Q: A leucine sits among the glutamates of one helix of cytidylate kinase, in the site offered to this nanobody. The target is: MIVTVSRAYGASALDVCRLVAEQTSYRLVNEELPVVVAARLGTSAEMVETVSDRPRPFGQRVLDQLGGALPETAQPSVTTDRDLARETRRGIDALVREIAAEDNAIILGRVAGTILCEWSNVVRVFLSAPLPWRIARVMESLQCDEHTARAEIARIDEARRTYAKEHYRVTWGDPRNYDIVLDTSRFGVTGTATLIVAAVRAASA

The starting nanobody is: QVQLQESGGGLVQAGGSLRLSCAASGSNLKYAFMGWYRQAPGKQREFVAISFGSFTIYAGSVKGRFTISRDNAKNTVYLQMNSLEPEDTAVYYCNVFHDGTEYWGQGTQVTVSA

Predicted starting complex, target first:
């Protein structure tokens, strides 16, 4: 069985996925691959953060760790940059399908549920939580005030929605695109993971 | 936690071939990004090639001449460089990105003489 997980920013999706992987012995595939490829090909820090479940400093840390040594054009060739971005996205789509073909995996992010839309052995999960709960989590994670946390949530969630619409023509977070939608604040990280495992067991039966 | 060991750099005549290797040790790196960058004197570091899963991406300047490949059993990425030209002269860096962490090799000099 394949589990694809999409999420609102601050819904603790990575922690939930780690527990699901532990309980199922499934391989957890993090969304780091799009982040690395985007950073390597000179794509903006905004695109890096858009495809990451990580706090804002993660995308900036990736760019900082590269030391500003990303491939740079004095005048970005619109055709060259767009060609690299397009090839990168095609490569990520192919990688998601390769992982799914090996079965027994949890794929976090990358619109994987839509990439695998024709696949029958997939449980498509969306994780969210009420905004006040997510604000508190982001404030702790980023060590920032409420205003900053609220702004980050709005920016990242909009970026994720735009990416899904522009590249895959789906409404990110629409319940009709998923088999199960869960509120992490209601069930906690452990309870949410237990429900996902139950859905996997039911779909495997 | 990933450790990189590069080999295969050196001096070669124009039109010749050279194969770079970068062995990575540590975790299972099957789905890690593994690739090559290069830096010529007085220029910024530039992307050469990257491999992830069965997919590869090349810089336009090396397409058709360079081939990246990987051996997942050995956690090793290769760069086969054919039809080398003096402008390919650079320090070539192995790069691995895995589980939120980026690793760089120390670089290997490739020099293409006329």
């Amino acid at each position: 069985m394949i589990v694809t997980v999409s999420r609102a920013y601050g819904a603790s999706a990575l922690d939930v996925c780690r527990l699901v992987a532990e309980q199922t012995s499934y391989r957890l595939v993090n969304e780091e691959l799009p982040v690395v490829v985007a950073a390597r090909l000179g794509t903006s820090a905004e695109m890096v953060e858009t495809v990451s479940d990580r706090p804002r400093p993660f995308g900036q840390r990736v760019l900082d760790q590269l030391g500003g040594a990303l491939p740079e054009t004095a005048q970005p060739s619109v055709t060259t940059d767009r060609d690299l971005a397009r090839e990168t996205r095609r490569g990520i789509d192919a990688l998601v399908r390769e992982i799914a073909a090996e079965d027994n995996a949890i794929i976090l992010g990358r619109v994987a549920g839509t990439i695998l839309c024709e696949w029958s052995n997939v449980v498509r999960v969306f994780l969210s939580a009420p905004l006040p709960w997510r604000i508190a989590r982001v404030m702790e994670s980023l060590q920032c005030d409420e205003h900053t946390a609220r702004a980050e949530i709005a920016r990242i969630d909009e970026a994720r929605r735009t990416y899904a619409k522009e590249h895959y023509r789906v409404t990110w977070g629409d319940p009709r695109n998923y088999d199960i939608v869960l509120d992490t604040s209601r069930f906690g990280v452990t309870g949410t993971a237990t429900l996902i495992v139950a859905a996997v067991r039911a779909a495997s039966a | 936690q990933v450790q990189l060991q590069e080999s295969g750099g050196g001096l070669v005549q124009a039109g010749g071939s050279l194969r770079l290797s970068c062995a990575a040790s540590g975790s299972n790196l099957k789905y890690a990004f593994m690739g090559w960058y290069r830096q010529a004197p007085g220029k910024q570091r530039e992307f050469v090639a990257i491999s992830f899963g069965s997919f590869t991406i090349y810089a336009g300047s090396v397409k058709g001449r360079f081939t990246i490949s990987r051996d997942n059993a050995k956690n090793t990425v290769y760069l086969q460089m054919n039809s080398l030209e003096p402008e390919d002269t650079a320090v070539y860096y192995c790069n691995v990105f895995h589980d939120g962490t980026e690793y760089w090799g120390q670089g290997t000099q490739v020099t293409v003489s006329a």

How should I read the changes made against that leucine, L95, and its surroundings?

A: Every structure and outcome here is computed, not measured. Numbering runs sequentially along each chain, without an antibody scheme. The starting nanobody has no reliable placement on the target.

Q: In what direction, if any, does F55Y move binding?

A: Upward, in the prediction, so it becomes the current lead. The nanobody now settles with Y55, in CDR2, against target R90 and G91. Tyrosine adds a hydroxyl to the ring, which may suit this charged stretch of helix.

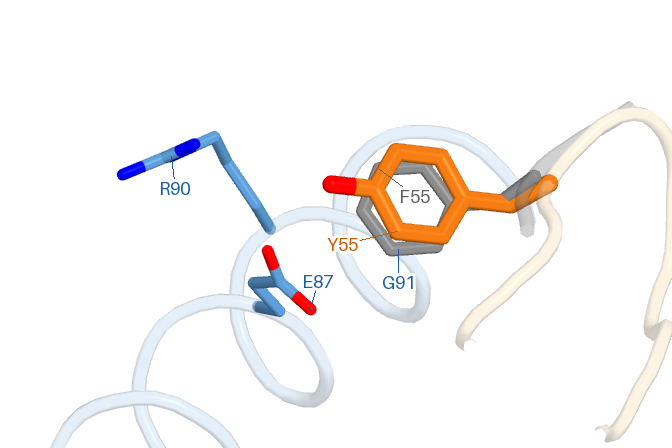
F55Y near target E87, R90 and G91, with the old side chain gray, the new one orange and target residues blue. The close-ups each come from a single predicted structure, whose polar contacts are dashed; some don't hold up in repeat predictions, and the text doesn't count them.

Q: Does the nanobody bind better with Y31D?

A: No, it is predicted to bind far worse. In CDR1, Y31 lies against target R27, L95 and I99 and hydrogen-bonds to target E102. Aspartate leaves no dependable placement, probably because it removes the ring and brings negative charge near glutamates.

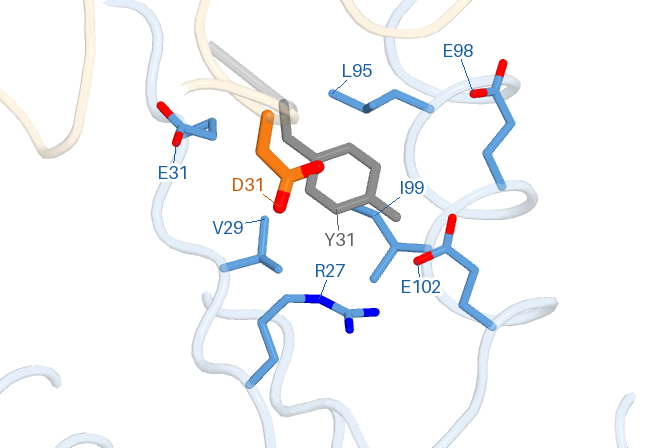
Y31D overlaid on the earlier pose, near target R27, L95, I99 and E102.

Q: Assume Y31F/F52M/N95Y is introduced. Is binding predicted to drop?

A: No, it's predicted to rise, and all three carry forward. F31 gives up the hydrogen bond but touches target R27, L95, E98, I99 and E102. In CDR2, M52 keeps phenylalanine's contacts with target G91 and I92 and loses L95. In CDR3, Y95 reaches target V37, where asparagine had no steady partner. Binder Y55 also gains a hydrogen bond to target E87, while binder F33 leaves target E31. No single change can take the credit.

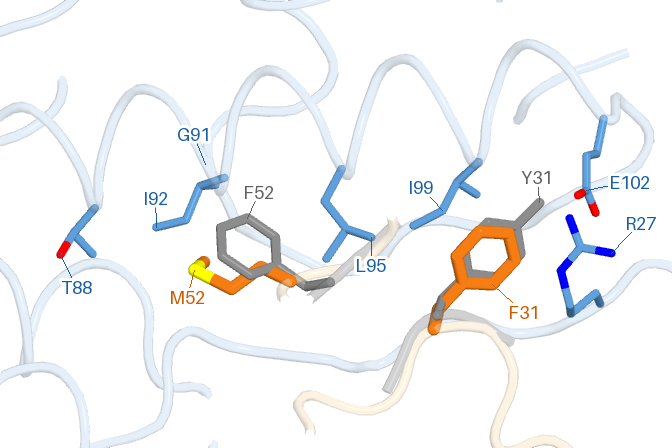
Y31F and F52M among target R27, G91, I92, L95 and I99.

Q: Which way, if any, does F33I move binding?

A: Upward, as modelled, and it joins the current lead. This CDR1 residue keeps target L33 and L95 and lets go of P34. Framework Y37 gains a hydrogen bond to the backbone of target R40, binder M52 reaches target V37, and binder Y95 moves from V37 to R40. The smaller hydrophobic side chain may let its neighbours seat better.

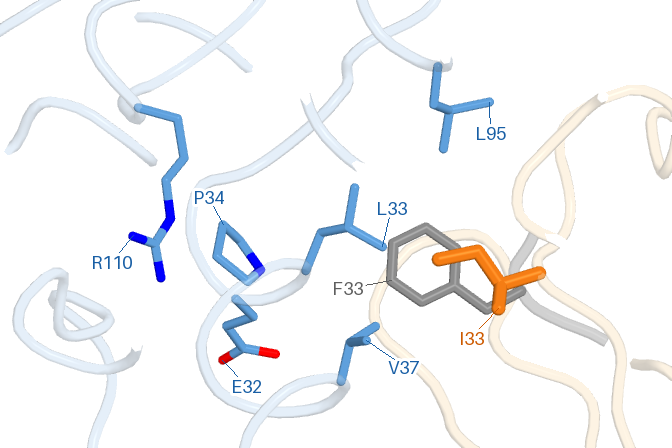
F33I beside target L33, P34 and L95.

Q: Is binding better with G53P/Y55L/Y95V?

A: No, the prediction is far worse, with no clear docking position. In the current lead, G53 grazes target L95 and E98, Y55 hydrogen-bonds to target E87, and Y95 rests on target R40. Proline may strain CDR2, and leucine cannot make that bond, but the effects are not separated.

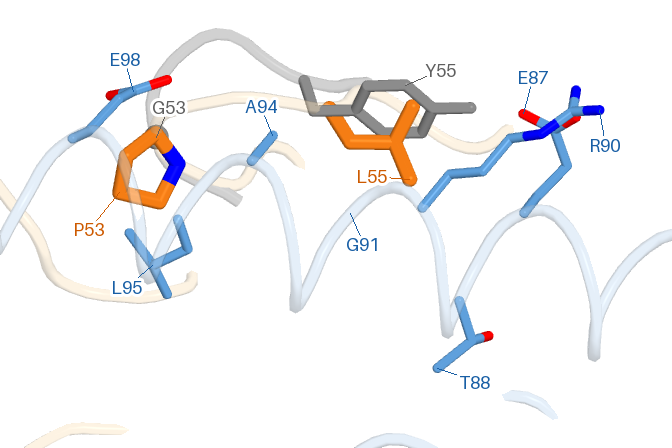
Y55L and G53P overlaid on the earlier pose, near target E87, R90, L95 and E98.

Q: Suppose Y95W is introduced. Is binding predicted to drop?

A: No, it's predicted to stay about level, and the current lead keeps tyrosine. Either ring rests on target R40, as aromatic faces often do on arginine. Binder I50 gains contact with target L41, without evident benefit.

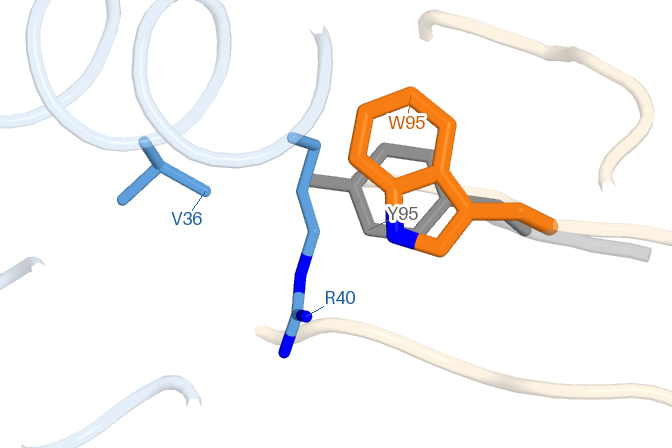
Y95W beside target V36 and R40.

Q: In what direction, if any, does Y55K move binding?

A: Sharply downward, in the prediction. Y55 spreads over target E87, R90, G91 and A94, whereas lysine yields no trustworthy placement. It could in principle pair with E87, but it lacks the flat ring and may be repelled by R90.

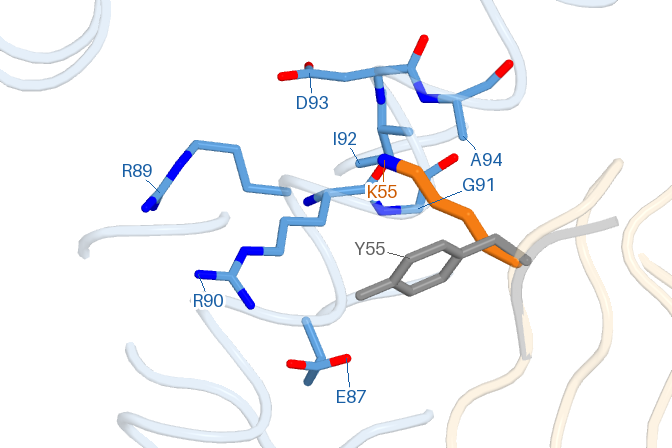
Y55K overlaid on the earlier pose, near target E87, R90, G91 and A94.

Q: Does the nanobody bind better with N28E/F31T/M52N?

A: No, computed binding is far worse, and the placement becomes uncertain. N28 in CDR1 only brushes target R27, but F31 covers the patch around target L95, and M52 meets target V37, G91 and I92. Making those two smaller and polar plausibly costs hydrophobic packing.

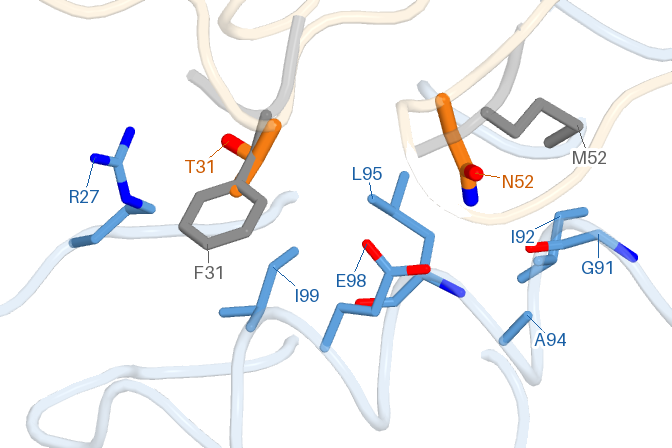
M52N and F31T overlaid on the earlier pose, near target G91, I92, L95 and I99.

Q: Assume S54D/Y55G/E102D is made in the binder. Is binding predicted to drop?

A: Yes, steeply, with no convincing arrangement left. In the current lead, S54 hydrogen-bonds to target E98, and CDR3's E102 touches target V36 and forms a salt bridge with R40. D54 may repel E98, glycine removes the Y55 ring, and D102 may fall short of R40. Any of these could contribute.

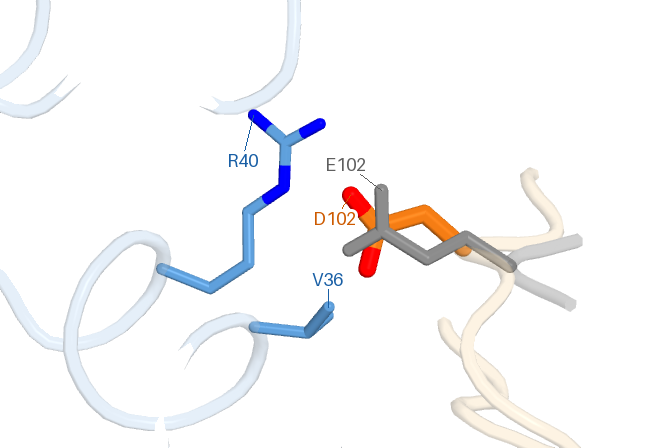
Binder E102D overlaid on the earlier pose, near target V36 and R40.

Q: Which way, if any, does M52E move binding?

A: Far downward, as modelled. Methionine lies against target V37, G91 and I92, and with glutamate no reliable fit emerges. Burying a charge on that nonpolar surface is the likely cost.

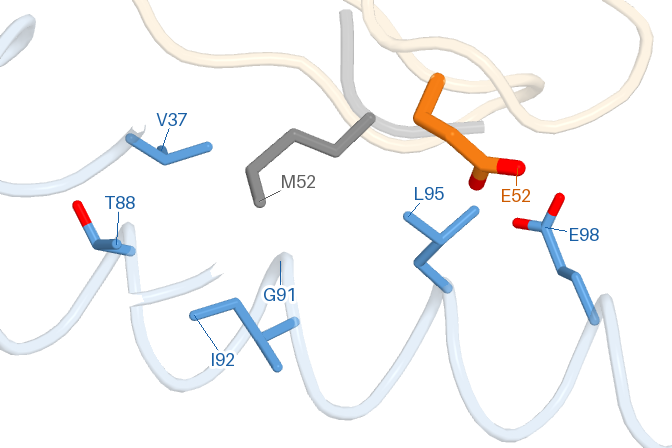
M52E overlaid on the earlier pose, near target V37, G91 and I92.

Q: Is binding better with F31I/I57T/Y95L?

A: No, it is expected to be far worse, with no settled position. The changes remove the rings facing target L95 and R40 and alter I57, a CDR2 contact with target E87. Hydrophobic character alone may not replace a ring, though threonine could share the blame.

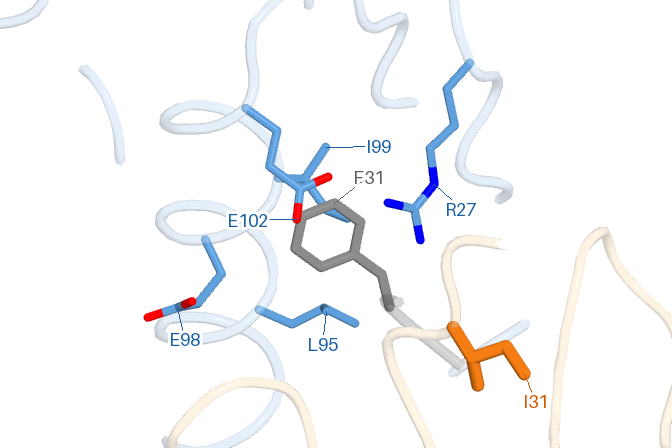
F31I beside target R27, L95, E98, I99 and E102.

Q: Suppose I33G is introduced. Is binding predicted to drop?

A: Yes, it's predicted to drop. Glycine loses isoleucine's hold on target L33 and L95, and the nanobody shifts. New contacts form, including binder F97 with target E32, but binder Y37 loses its bond to target R40, and binder F47 leaves target L41. Some bulk at 33 seems to keep the interface aligned.

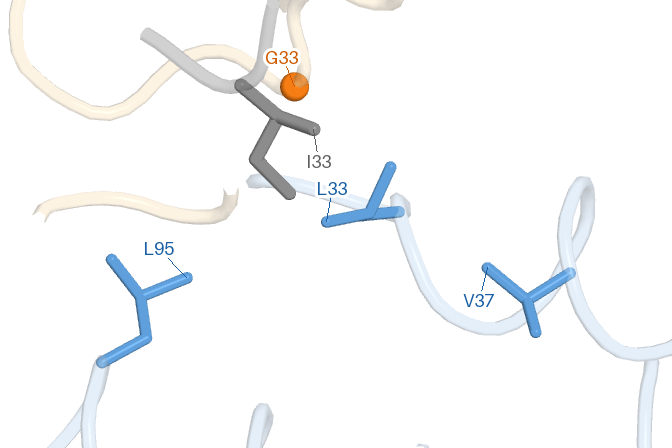
I33G beside target L33, V37 and L95.

Q: In what direction, if any, does S54A/Y58W/Y95R move binding?

A: Downward, by prediction. A54 keeps the backbone hydrogen bond to target E98 but loses serine's side-chain bond. W58 loses tyrosine's faint touch on target L84. R95 leaves target R40, perhaps through charge repulsion, and only skims V36. The nanobody shifts, and its Y37 again loses the bond to R40.

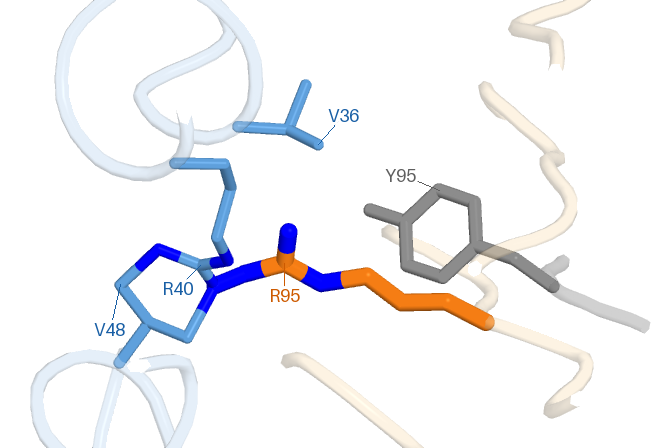
Y95R near target V36, R40 and V48.

Q: Does the nanobody bind better with F31Q?

A: No, predicted binding is far worse. Phenylalanine spans target R27, L95, E98, I99 and E102, while glutamine gives no dependable placement. Since glutamine is neutral, ring loss may explain much of the Y31D result too.

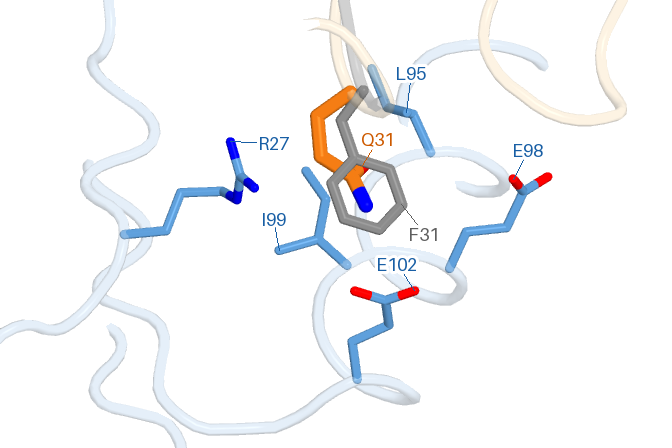
F31Q overlaid on the earlier pose, near target R27, L95 and I99.

Q: Assume I50V/I57V is introduced. Is binding predicted to drop?

A: No, it's predicted to rise, and both are kept. Like the isoleucines before them, these CDR2 valines graze target L41 and rest on target E87, respectively. Binder Y37 now leans on L41, and binder M52 trades target V37 for T88. The trimming may ease the fit, but the contacts do not clearly explain the gain.

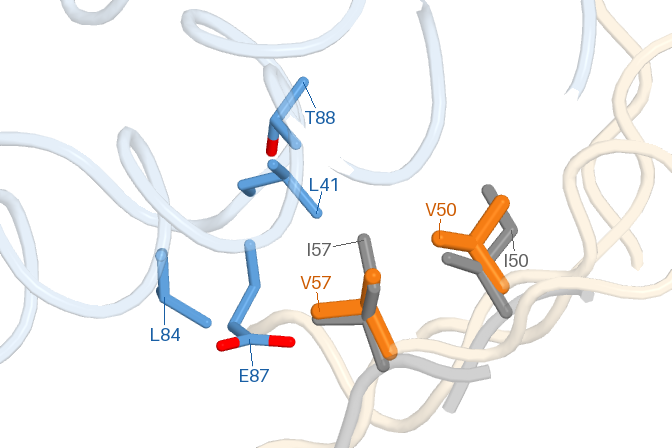
I57V and I50V near target L41, L84, E87 and T88.

Q: Which design comes out best overall?

A: The one carrying Y31F/F33I/I50V/F52M/F55Y/I57V/N95Y. It is predicted to bind far better than the start, with moderate confidence in its interface. Its sequence is: QVQLQESGGGLVQAGGSLRLSCAASGSNLKFAIMGWYRQAPGKQREFVAVSMGSYTVYAGSVKGRFTISRDNAKNTVYLQMNSLEPEDTAVYYCYVFHDGTEYWGQGTQVTVSA

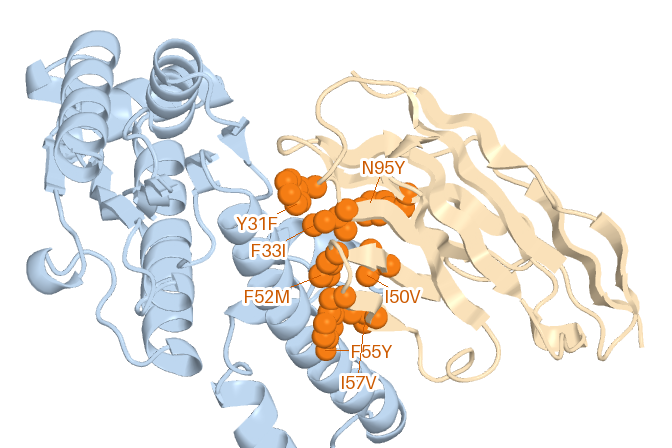
The whole final complex, target pale blue and binder pale orange, with side chains that differ from the start as orange spheres.

Q: What does this target want from a binder?

A: The predictions favor a hydrophobic centre around target L95: an aromatic ring at binder 31, a medium-sized side chain such as isoleucine at 33, and a nonpolar one such as methionine at 52. Valines are favored as a pair at 50 and 57.

Around that centre, they favor polar partners: binder S54 with target E98, Y55 with target E87, and K30 with target E102. Target R40 gathers binder Y37, E102 and W104, and tyrosine or tryptophan serves about equally at nearby binder 95. In CDR3, F97 covers target L33, V36 and V37, while H98, D99 and G100 hydrogen-bond to the target loop at N30 and E31, though no trial varies these four.

The predictions argue against aspartate or glutamine at binder 31, glycine at 33, glutamate at 52 and lysine at 55. Losing the S54 hydroxyl or the ring at 95, or shortening binder E102, also looks risky, but that evidence comes only from combined changes.